# Editing a minibinder against Regulator of ribonuclease activity B domain-containing protein

The target is Regulator of ribonuclease activity B domain-containing protein, from Gammaproteobacteria.

Target sequence: MNFPDDTDGDVLRSLDESGFDFSKPTTIDFNIDFVSWPPHPDAISKLKEFAGAVEIYEPDEEYSGYVLFNIHQILSYELVIDTQENVTTLMAEYGGVCESWGVFS

Starting binder sequence: MSPDDKILSARLDEENNVEVELRVGDEEVTAVVYVDPSGGKFAILDATMPAAELREHFSLKRIARFAAARYEELLEERRRAQ

The two are predicted to dock like this:
């Protein structure tokens, strides 16, 4: 398959090489990191309006906290790029950025 | 994630993917992980537990972060052993 030569394309290429079925919907996790913790309550409310539900993962000794939502759709480069961009735009005023996603094959 | 669920260790497999050992209750689970160098984009390529069940115990990002944090050290260890 013809994926761009960037980090999102690299994951998609690795999935393709492992025999991932791009023809069926899959659960795709998107993660939002914030410059400060906890995120503003309005950020959480807007994410719930966008995604329906979110999971909040508190920071610990090793890792910063993050907020997770998922979608169940056909995985594509355009989908992961557009989702990361739209959510980053939505979260920018709260110091949030969505530049993390992943799947289970 | 329950207090008994833990990420135990990581090693490289023969293809330089990261094999992560997990504990889910009394069971040990293995997941094979691809992570980009930044650690933010990932795929669980295979596991000994089904996806829906594994998600009940761990965020997949937490597994991927553990793998990414060890990846460069594991590559260096393999290089030195050769």
């Amino acid at each position: 398959m013809n994926f761009p030569d960037d980090t999102d394309g690299d994951v998609l290429r690795s999935l393709d090489e492992s025999g991932f079925d791009f023809s069926k919907p899959t659960t795709i996790d998107f993660n939002i990191d914030f410059v400060s913790w906890p995120p503003h309550p309005d950020a959480i409310s807007k994410l719930k309006e966008f995604a329906g539900a979110v999971e909040i993962y508190e920071p610990d000794e090793e890792y910063s906290g993050y907020v997770l939502f998922n979608i169940h759709q056909i995985l594509s480069y355009e989908l992961v790029i557009d989702t990361q961009e739209n959510v980053t735009t939505l979260m920018a005023e709260y110091g949030g950025v969505c530049e993390s996603w992943g799947v289970f094959s | 994630m329950s207090p008994d669920d833990k990420i135990l260790s990581a090693r490289l497999d023969e293809e330089n993917n990261v094999e992560v050992e997990l504990r889910v209750g009394d069971e040990e689970v293995t997941a094979v992980v691809y992570v980009d160098p930044s650690g933010g984009k990932f795929a669980i390529l295979d596991a000994t537990m089904p996806a829906a069940e594994l998600r009940e115990h761990f965020s997949l990002k937490r597994i991927a972060r553990f793998a990414a944090a060890r990846y460069e050290e594991l590559l260096e260890e393999r290089r030195r052993a050769q």

All structures and binding outcomes here are computed predictions, with no affinity measurements behind them.

## p.Asp36Leu and p.Lys41Ile

Binder Asp36, in a loop, touches target Thr7. Binder Lys41, on strand 4, touches the same threonine, forms a salt bridge with target Asp8, and hydrogen-bonds to Gln84 and the Glu99 backbone.

The variant is expected to be a much weaker binder than the starting design, which remains the current lead. Both new side chains reach target Val11, but lysine's polar bonds disappear, as do neighboring backbone bonds to target Ser100 and Trp101. Hydrophobic contact seems a poor substitute for this network.

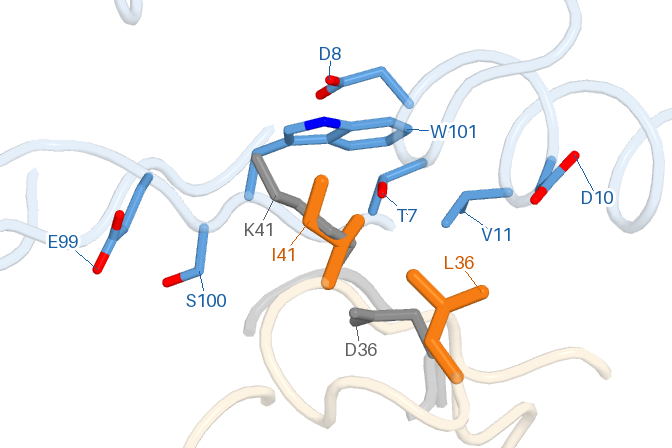
Edits p.Lys41Ile and p.Asp36Leu, with old side chains gray, new ones orange, and target residues including Thr7, Asp8 and Val11 blue. Only one of the repeated predictions is pictured each time, with dashes for its possible hydrogen bonds; the text goes by what most predictions agree on, which may be fewer bonds.

## p.Tyr34Phe and p.Ser59Thr

On binder strand 3, Tyr34 lies against the target helix at Asp10, Val11 and Ser14. Binder loop residue Ser59 touches target Tyr57 and hydrogen-bonds to Tyr66.

A stronger binder is expected, and this variant becomes the current lead. Both positions keep their partners, although binder Arg65 loses its salt bridge to target Asp33. The contacts do not explain the gain, and neither edit can be credited alone.

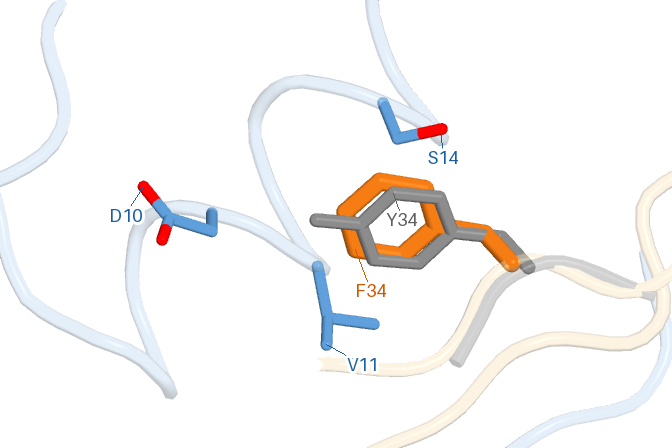
Edit p.Tyr34Phe beside target Asp10, Val11 and Ser14.

## p.Lys61Tyr and p.Arg65Asn

Both positions lie on binder helix 2. Lys61 touches target Asn31 and Tyr66 and pairs with Asp33, while Arg65 contacts target Tyr63 and Tyr66 and hydrogen-bonds to Ser64.

Predicted binding is about the same, so the current lead stays. Tyr61 replaces the salt bridge with a hydrogen bond and also reaches target Ser100, whereas Asn65 keeps only target Tyr63. A long, neutral hydrogen-bond donor may be enough at position 61.

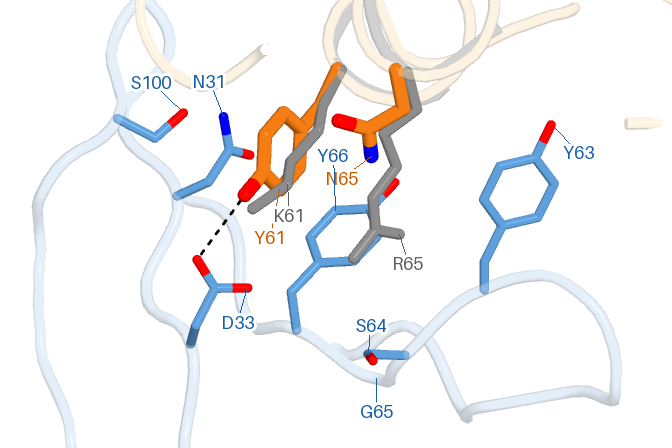
Edits p.Lys61Tyr and p.Arg65Asn with target Asn31, Asp33, Tyr63 and Tyr66.

## p.Arg55Ala and p.Arg62Phe

From binder helix 1, Arg55 hydrogen-bonds to the backbone of target Thr27 and forms a salt bridge with Asp29. Binder Arg62, on helix 2, only grazes target Tyr66.

This pair is expected to make a much weaker binder and is dropped. Ala55 touches target Phe104 but loses arginine's partners, and Phe62 stays peripheral. Binder Phe42 also loses its backbone bond to target Val103. Leaving Asp29 without its charged partner is a plausible cause.

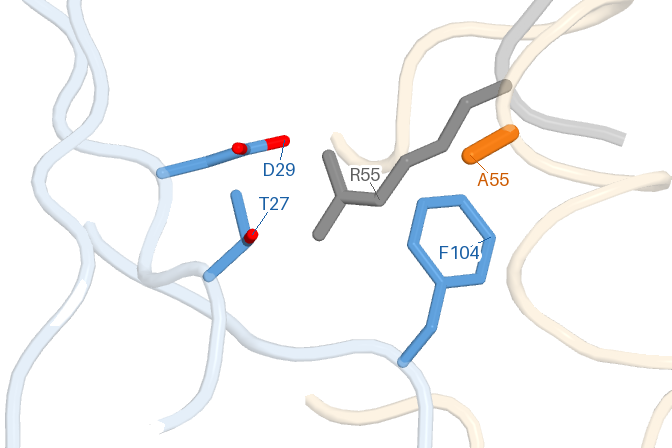
Edit p.Arg55Ala near target Thr27, Asp29 and Phe104.

## p.Phe42Tyr and p.Leu54Ala

Phe42, on binder strand 4, pairs backbone to backbone with target Trp101 and Val103 and rests against Trp101 and Gly102. Binder Leu54, on helix 1, contacts target Phe104.

The result is expected to be a weaker binder, and neither edit is kept. Tyr42 preserves the old contacts and adds a hydrogen bond to target Asn31. Ala54 still touches Phe104, but perhaps covers the ring less well; the added hydroxyl at position 42 could also be costly to bury.

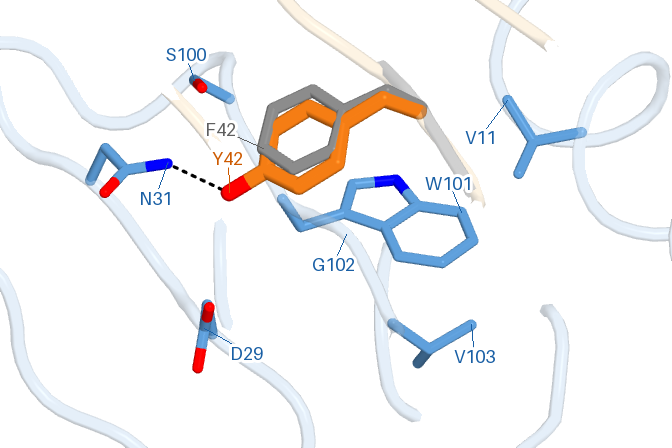
Edit p.Phe42Tyr with target Asn31, Trp101, Gly102 and Val103.

## p.Pro50Tyr and p.Thr59Tyr

Binder Pro50, in a loop, makes only glancing contact with target Phe104. Binder Thr59 touches target Tyr57 and hydrogen-bonds to Tyr66.

The prediction is for a much weaker binder, leaving the current lead in place. Tyr50 gains no firm contact, and Tyr59 keeps Tyr57 but loses the hydrogen bond. Tyrosine probably holds its hydroxyl too far out to replace serine or threonine, and removing proline may loosen its loop.

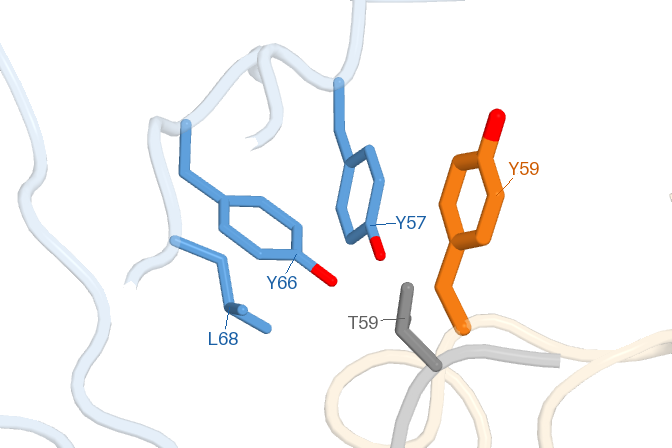
Edit p.Thr59Tyr among target Tyr57, Tyr66 and Leu68.

## p.Gly40Lys and p.Lys61Arg

Binder Gly40, in the loop before strand 4, bonds through its backbone to target Ser100 and Trp101. Binder Lys61 meets target Asn31, Asp33 and Tyr66.

This variant is expected to be a stronger binder, and both edits enter the current lead. Lys40 retains the backbone bonds, lies against target Glu99 and Ser100, and forms a salt bridge with Glu99. Arg61 keeps lysine's partners. The new charge pair may help, as may arginine's broader charged group beside Asp33, but their shares are unresolved.

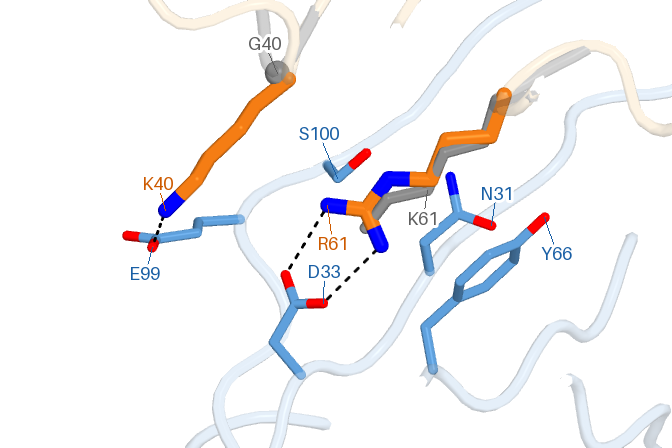
Edits p.Lys61Arg and p.Gly40Lys with target Asn31, Asp33, Tyr66, Glu99 and Ser100.

## p.Phe42Gln and p.Leu54Tyr

Binder Phe42 covers target Trp101 and Gly102, while binder Leu54 sits against target Phe104.

A much weaker binder is expected, and the edits are set aside. Gln42 maintains the strand pairing without the ring's packing. Tyr54 still meets Phe104, but binder Ala47 no longer does. A bulky tyrosine may fit poorly in this cluster, though the loss at position 42 could contribute.

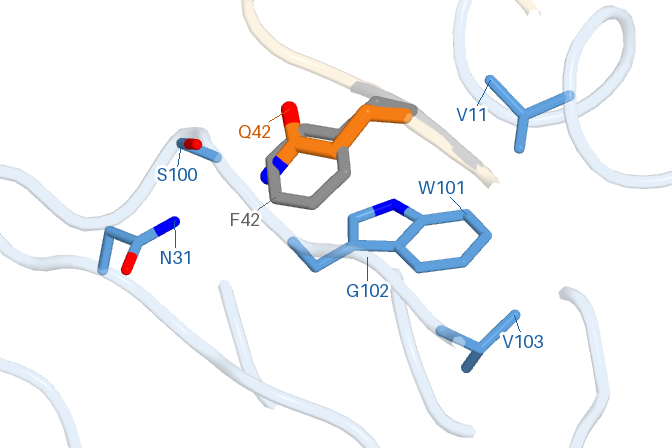
Edit p.Phe42Gln alongside target Trp101, Gly102 and Val103.

## p.Lys41Glu and p.Ala43Met

Binder Lys41 makes polar bonds to target Asp8, Gln84 and the Glu99 backbone. Farther along the same binder strand, Ala43 touches target Leu15.

The variant is expected to be a far weaker binder and is discarded. Met43 extends to target Val11 and Ser14, but Glu41 finds no lasting partner, and backbone bonds to target Trp101 and Val103 are lost. Repulsion from the acidic Asp8 and Glu99 is a likely reason, possibly compounded by crowding from methionine.

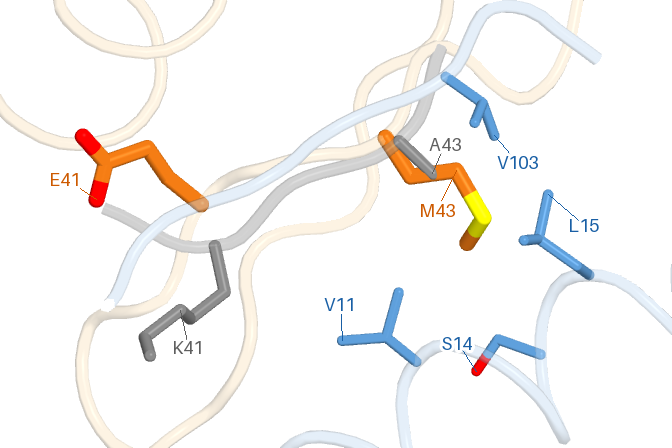
Edits p.Lys41Glu and p.Ala43Met near target Val11, Ser14, Leu15 and Val103, with the old binder superimposed on the new pose.

## p.Lys40Gly and p.Arg62Glu

Binder Lys40 pairs with target Glu99, whereas binder Arg62 merely brushes target Asp60, Glu62 and Tyr66.

Expected binding is essentially unchanged, and the current lead is retained. Gly40 gives up the side-chain contacts but keeps the backbone bonds, and Glu62 remains at the margin. The salt bridge to Glu99 therefore appears dispensable, which suggests that Arg61 may have mattered more in the earlier gain.

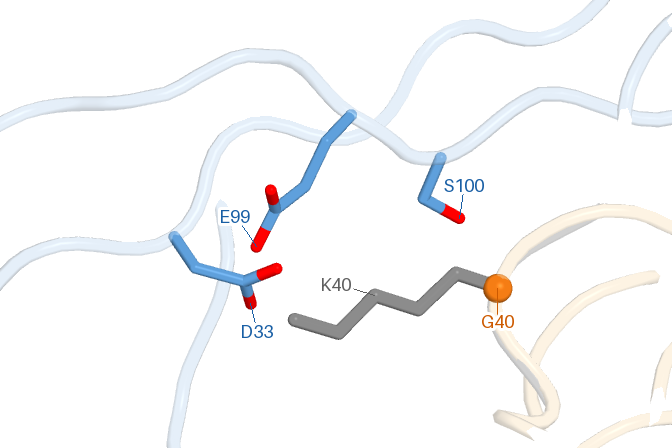
Edit p.Lys40Gly near target Glu99 and Ser100.

## p.Lys40Thr and p.Phe42Glu

The side chain of binder Lys40 contacts target Glu99 and Ser100, and binder Phe42 lies over the adjoining Trp101 and Gly102.

Together the edits are expected to give a weaker binder, so they are not adopted. Thr40 trades the salt bridge for a hydrogen bond to the Glu99 backbone. Glu42 bonds to target Asn31 and stays strand-paired, but loses the ring's packing. These new bonds may not repay the cost of bringing a negative charge against an acidic target.

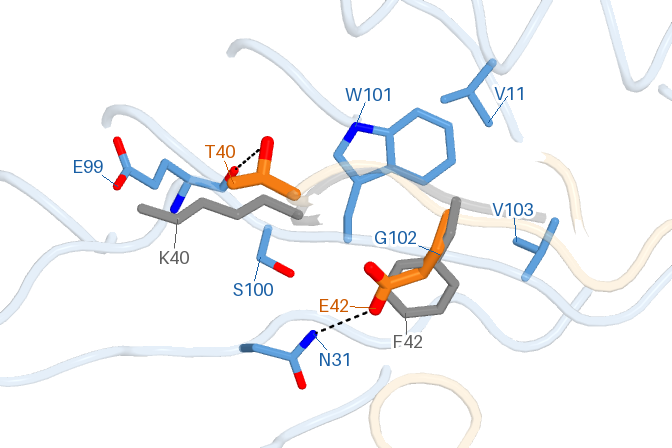
Edits p.Phe42Glu and p.Lys40Thr with target Asn31, Glu99, Ser100 and Trp101.

## p.Ala51Ile and p.Arg65Lys

Ala51, on binder helix 1, touches target Phe104. Binder Arg65 engages target Tyr63, Ser64 and Tyr66.

This variant is expected to be a weaker binder than the current lead, which stands. Ile51 keeps its aromatic neighbor, while Lys65 retains only Tyr63. Since a similar loss was tolerated with Asn65, suspicion falls on the branched isoleucine, which may fit its helical site poorly.

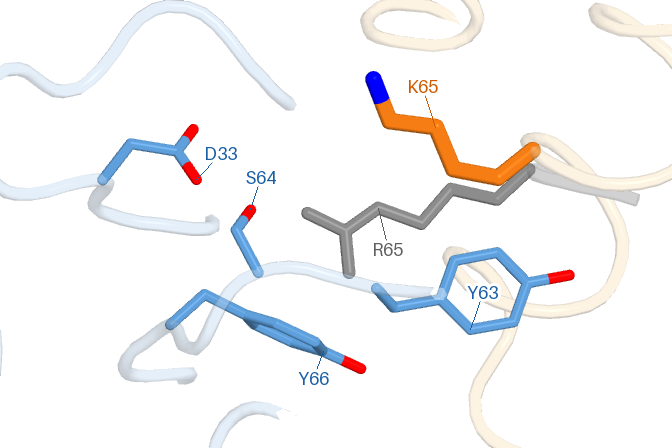
Edit p.Arg65Lys beside target Asp33, Tyr63, Ser64 and Tyr66.

## p.Lys40Gly and p.Arg61Ser

Binder Lys40 forms a salt bridge with target Glu99. Binder Arg61 forms another with target Asp33 while lying against Asn31 and Tyr66.

The expected result is a much weaker binder, and the current lead is unchanged. Ser61 loses the bridge and scarcely reaches the other partners, while Gly40 keeps its backbone bonds. Because glycine was tolerated at position 40 before, the short serine is the likelier cause.

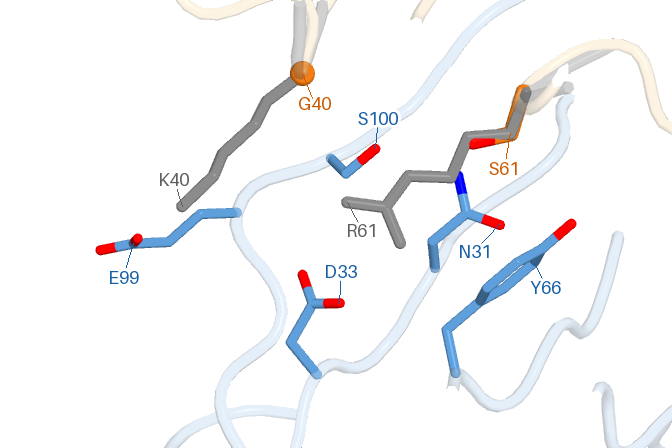
Edits p.Lys40Gly and p.Arg61Ser with target Asn31, Asp33, Tyr66 and Glu99.

## p.Phe34Trp and p.Ile44Tyr

Binder Phe34 rests on target Asp10, Val11 and Ser14. Ile44, on binder strand 4, touches target Phe104 and pairs through its backbone with Val103 and Ser105.

A far weaker binder is predicted, and neither edit is carried forward. Both residues keep the same partners, so the contacts offer no explanation. The larger rings might strain the packing at either site.

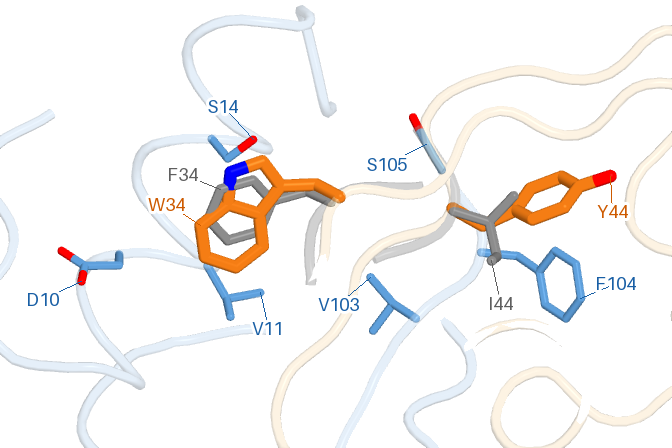
Edits p.Phe34Trp and p.Ile44Tyr with target Asp10, Val11, Ser14 and Val103 through Ser105.

## p.Phe34Asp and p.Phe42Val

Binder Phe34 faces the target helix at Asp10, Val11 and Ser14, and binder Phe42 covers target Trp101 and Gly102.

The variant is expected to be a comparable binder and does not replace the current lead. Asp34 keeps only Ser14, now with a hydrogen bond, and Val42 keeps only the backbone pairing. Binder Leu45 gains contact with target Ser14 and Ser18, perhaps compensating. Neither ring appears essential.

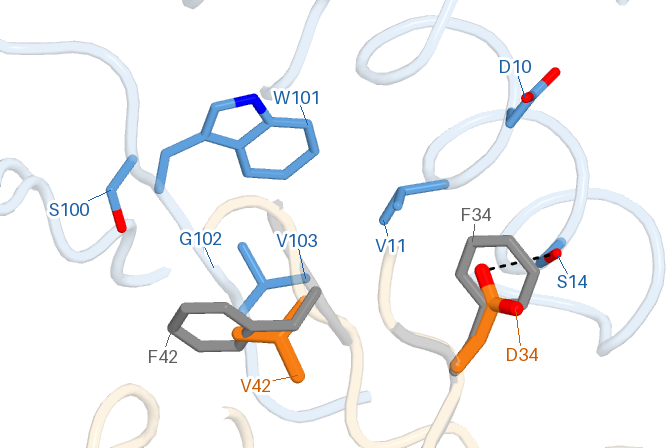
Edits p.Phe42Val and p.Phe34Asp near target Val11, Ser14, Trp101 and Val103.

## p.Arg55Tyr and p.Arg65Ile

Binder Arg55 touches target Thr27 and pairs with Asp29. Binder Arg65 contacts target Tyr63 and Tyr66 and bonds to Ser64.

These edits are expected to yield a weaker binder and are dropped. Tyr55 only skims target Asp29 and Phe104, and Ile65 holds just Tyr63. As with alanine at position 55, the missing salt bridge to Asp29 is a likely cost.

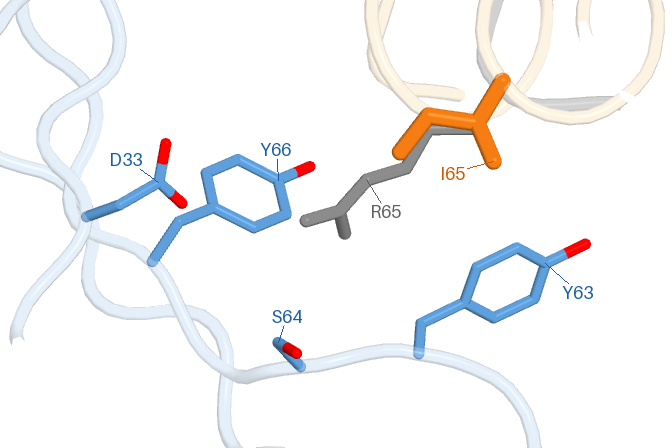
Edit p.Arg65Ile near target Tyr63, Ser64 and Tyr66.

## p.Phe34Asn and p.Lys41Arg

Binder Phe34 contacts target Asp10, Val11 and Ser14. Binder Lys41 touches target Thr7 and bonds to Asp8, Gln84 and the Glu99 backbone.

Little change in binding is expected, and the current lead stays. Asn34 contacts only Ser14, to which it hydrogen-bonds. Arg41 preserves lysine's polar bonds and touches target Trp101 in place of Thr7. Set beside the isoleucine and glutamate variants, this suggests that position 41 needs a long, positively charged side chain.

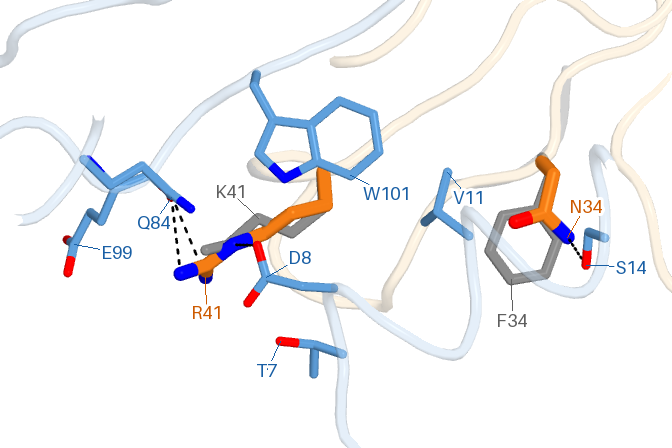
Edits p.Lys41Arg and p.Phe34Asn with target Asp8, Ser14, Gln84, Glu99 and Trp101.

## p.Phe42Gly and p.Arg65Val

Binder Phe42 lies along target Trp101 through Val103, and binder Arg65 meets target Tyr63, Ser64 and Tyr66.

This variant is expected to bind about as well as the current lead and is not adopted. Gly42 keeps only the backbone bond to Trp101, and Val65 touches only Tyr63. Both original side chains seem dispensable. The earlier setbacks involving position 42 therefore more likely reflect the accompanying edits or the polar groups introduced there.

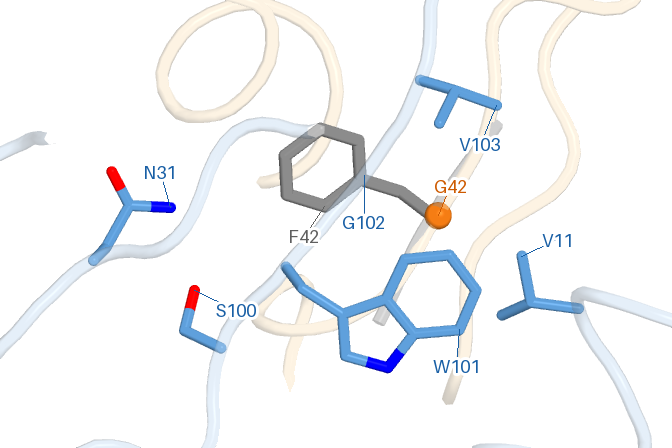
Edit p.Phe42Gly beside target Trp101, Gly102 and Val103.

## p.Val35Leu and p.Ala51Glu

Val35, on binder strand 3, has no persistent contact with the target. Binder Ala51 touches target Phe104.

The variant is expected to be a stronger binder and becomes the current lead. Leu35 likewise stays clear of the target, and Glu51 still touches Phe104. Binder Lys41 shifts from target Gln84 and Glu99 to a hydrogen bond with Thr7 and contact with Trp101, keeping its bridge to Asp8. These contacts do not clearly explain the gain. Leucine may improve the binder's internal packing, or glutamate may suit this helical site, where isoleucine apparently did not.

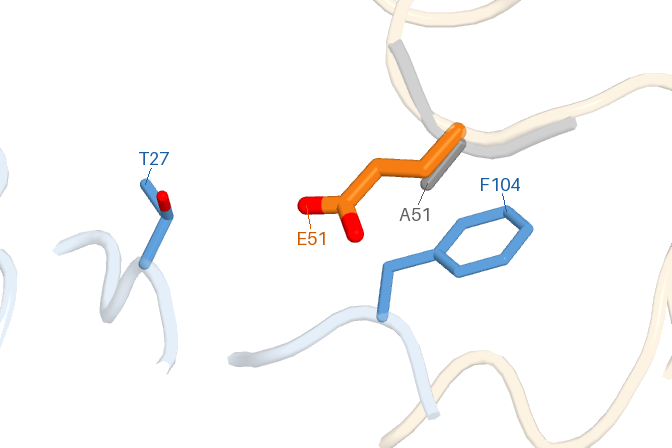
Edit p.Ala51Glu near target Thr27 and Phe104.

## The resulting design

The best design carries p.Tyr34Phe, p.Val35Leu, p.Gly40Lys, p.Ala51Glu, p.Ser59Thr and p.Lys61Arg. It is expected to be a much stronger binder than the starting design, and its interface is predicted with confidence.

Final binder sequence: MSPDDKILSARLDEENNVEVELRVGDEEVTAVVFLDPSGKKFAILDATMPEAELREHFTLRRIARFAAARYEELLEERRRAQ

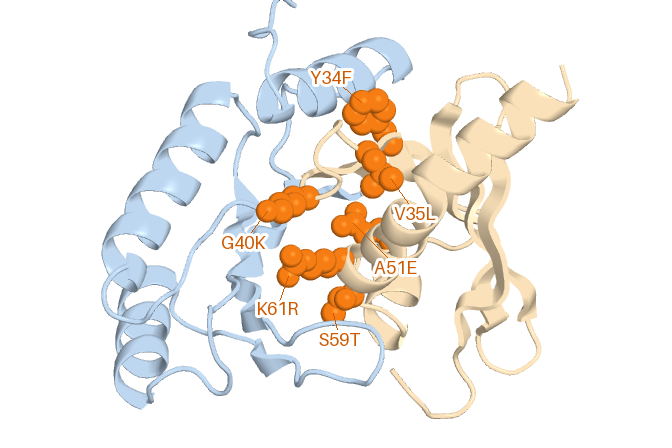
The whole final complex, with the target pale blue, the binder pale orange, and side chains that differ from the start as orange spheres.

## What this target wants from a binder

The predictions favor a binder whose residues 40 to 44 bond through their backbone to the target strand from Ser100 to Ser105, with long side chains reaching the surrounding aspartates. Binder position 41 favors lysine or arginine for target Asp8, and position 55 favors arginine for target Asp29. Position 61 needs to reach and bond to target Asp33, with arginine in the best design and lysine or tyrosine apparently workable.

Around target Phe104, the predictions favor keeping the binder's medium-sized hydrophobic Ile44 and Leu54. A short hydroxyl-bearing residue at binder position 59 suits target Tyr66, and binder Leu35 and Glu51 are favored as a pair. Binder positions 34, 40, 42, 62 and 65 tolerate some substitutions, even ones that remove contacts.

Because the edits come in pairs, the cautions for single positions are inferences. The predictions argue against removing the binder's positive charge at 41 or 55, shortening 61 to serine, placing tyrosine at 44, 54 or 59, shrinking 54 to alanine, or introducing isoleucine at 51 or a polar side chain at 42.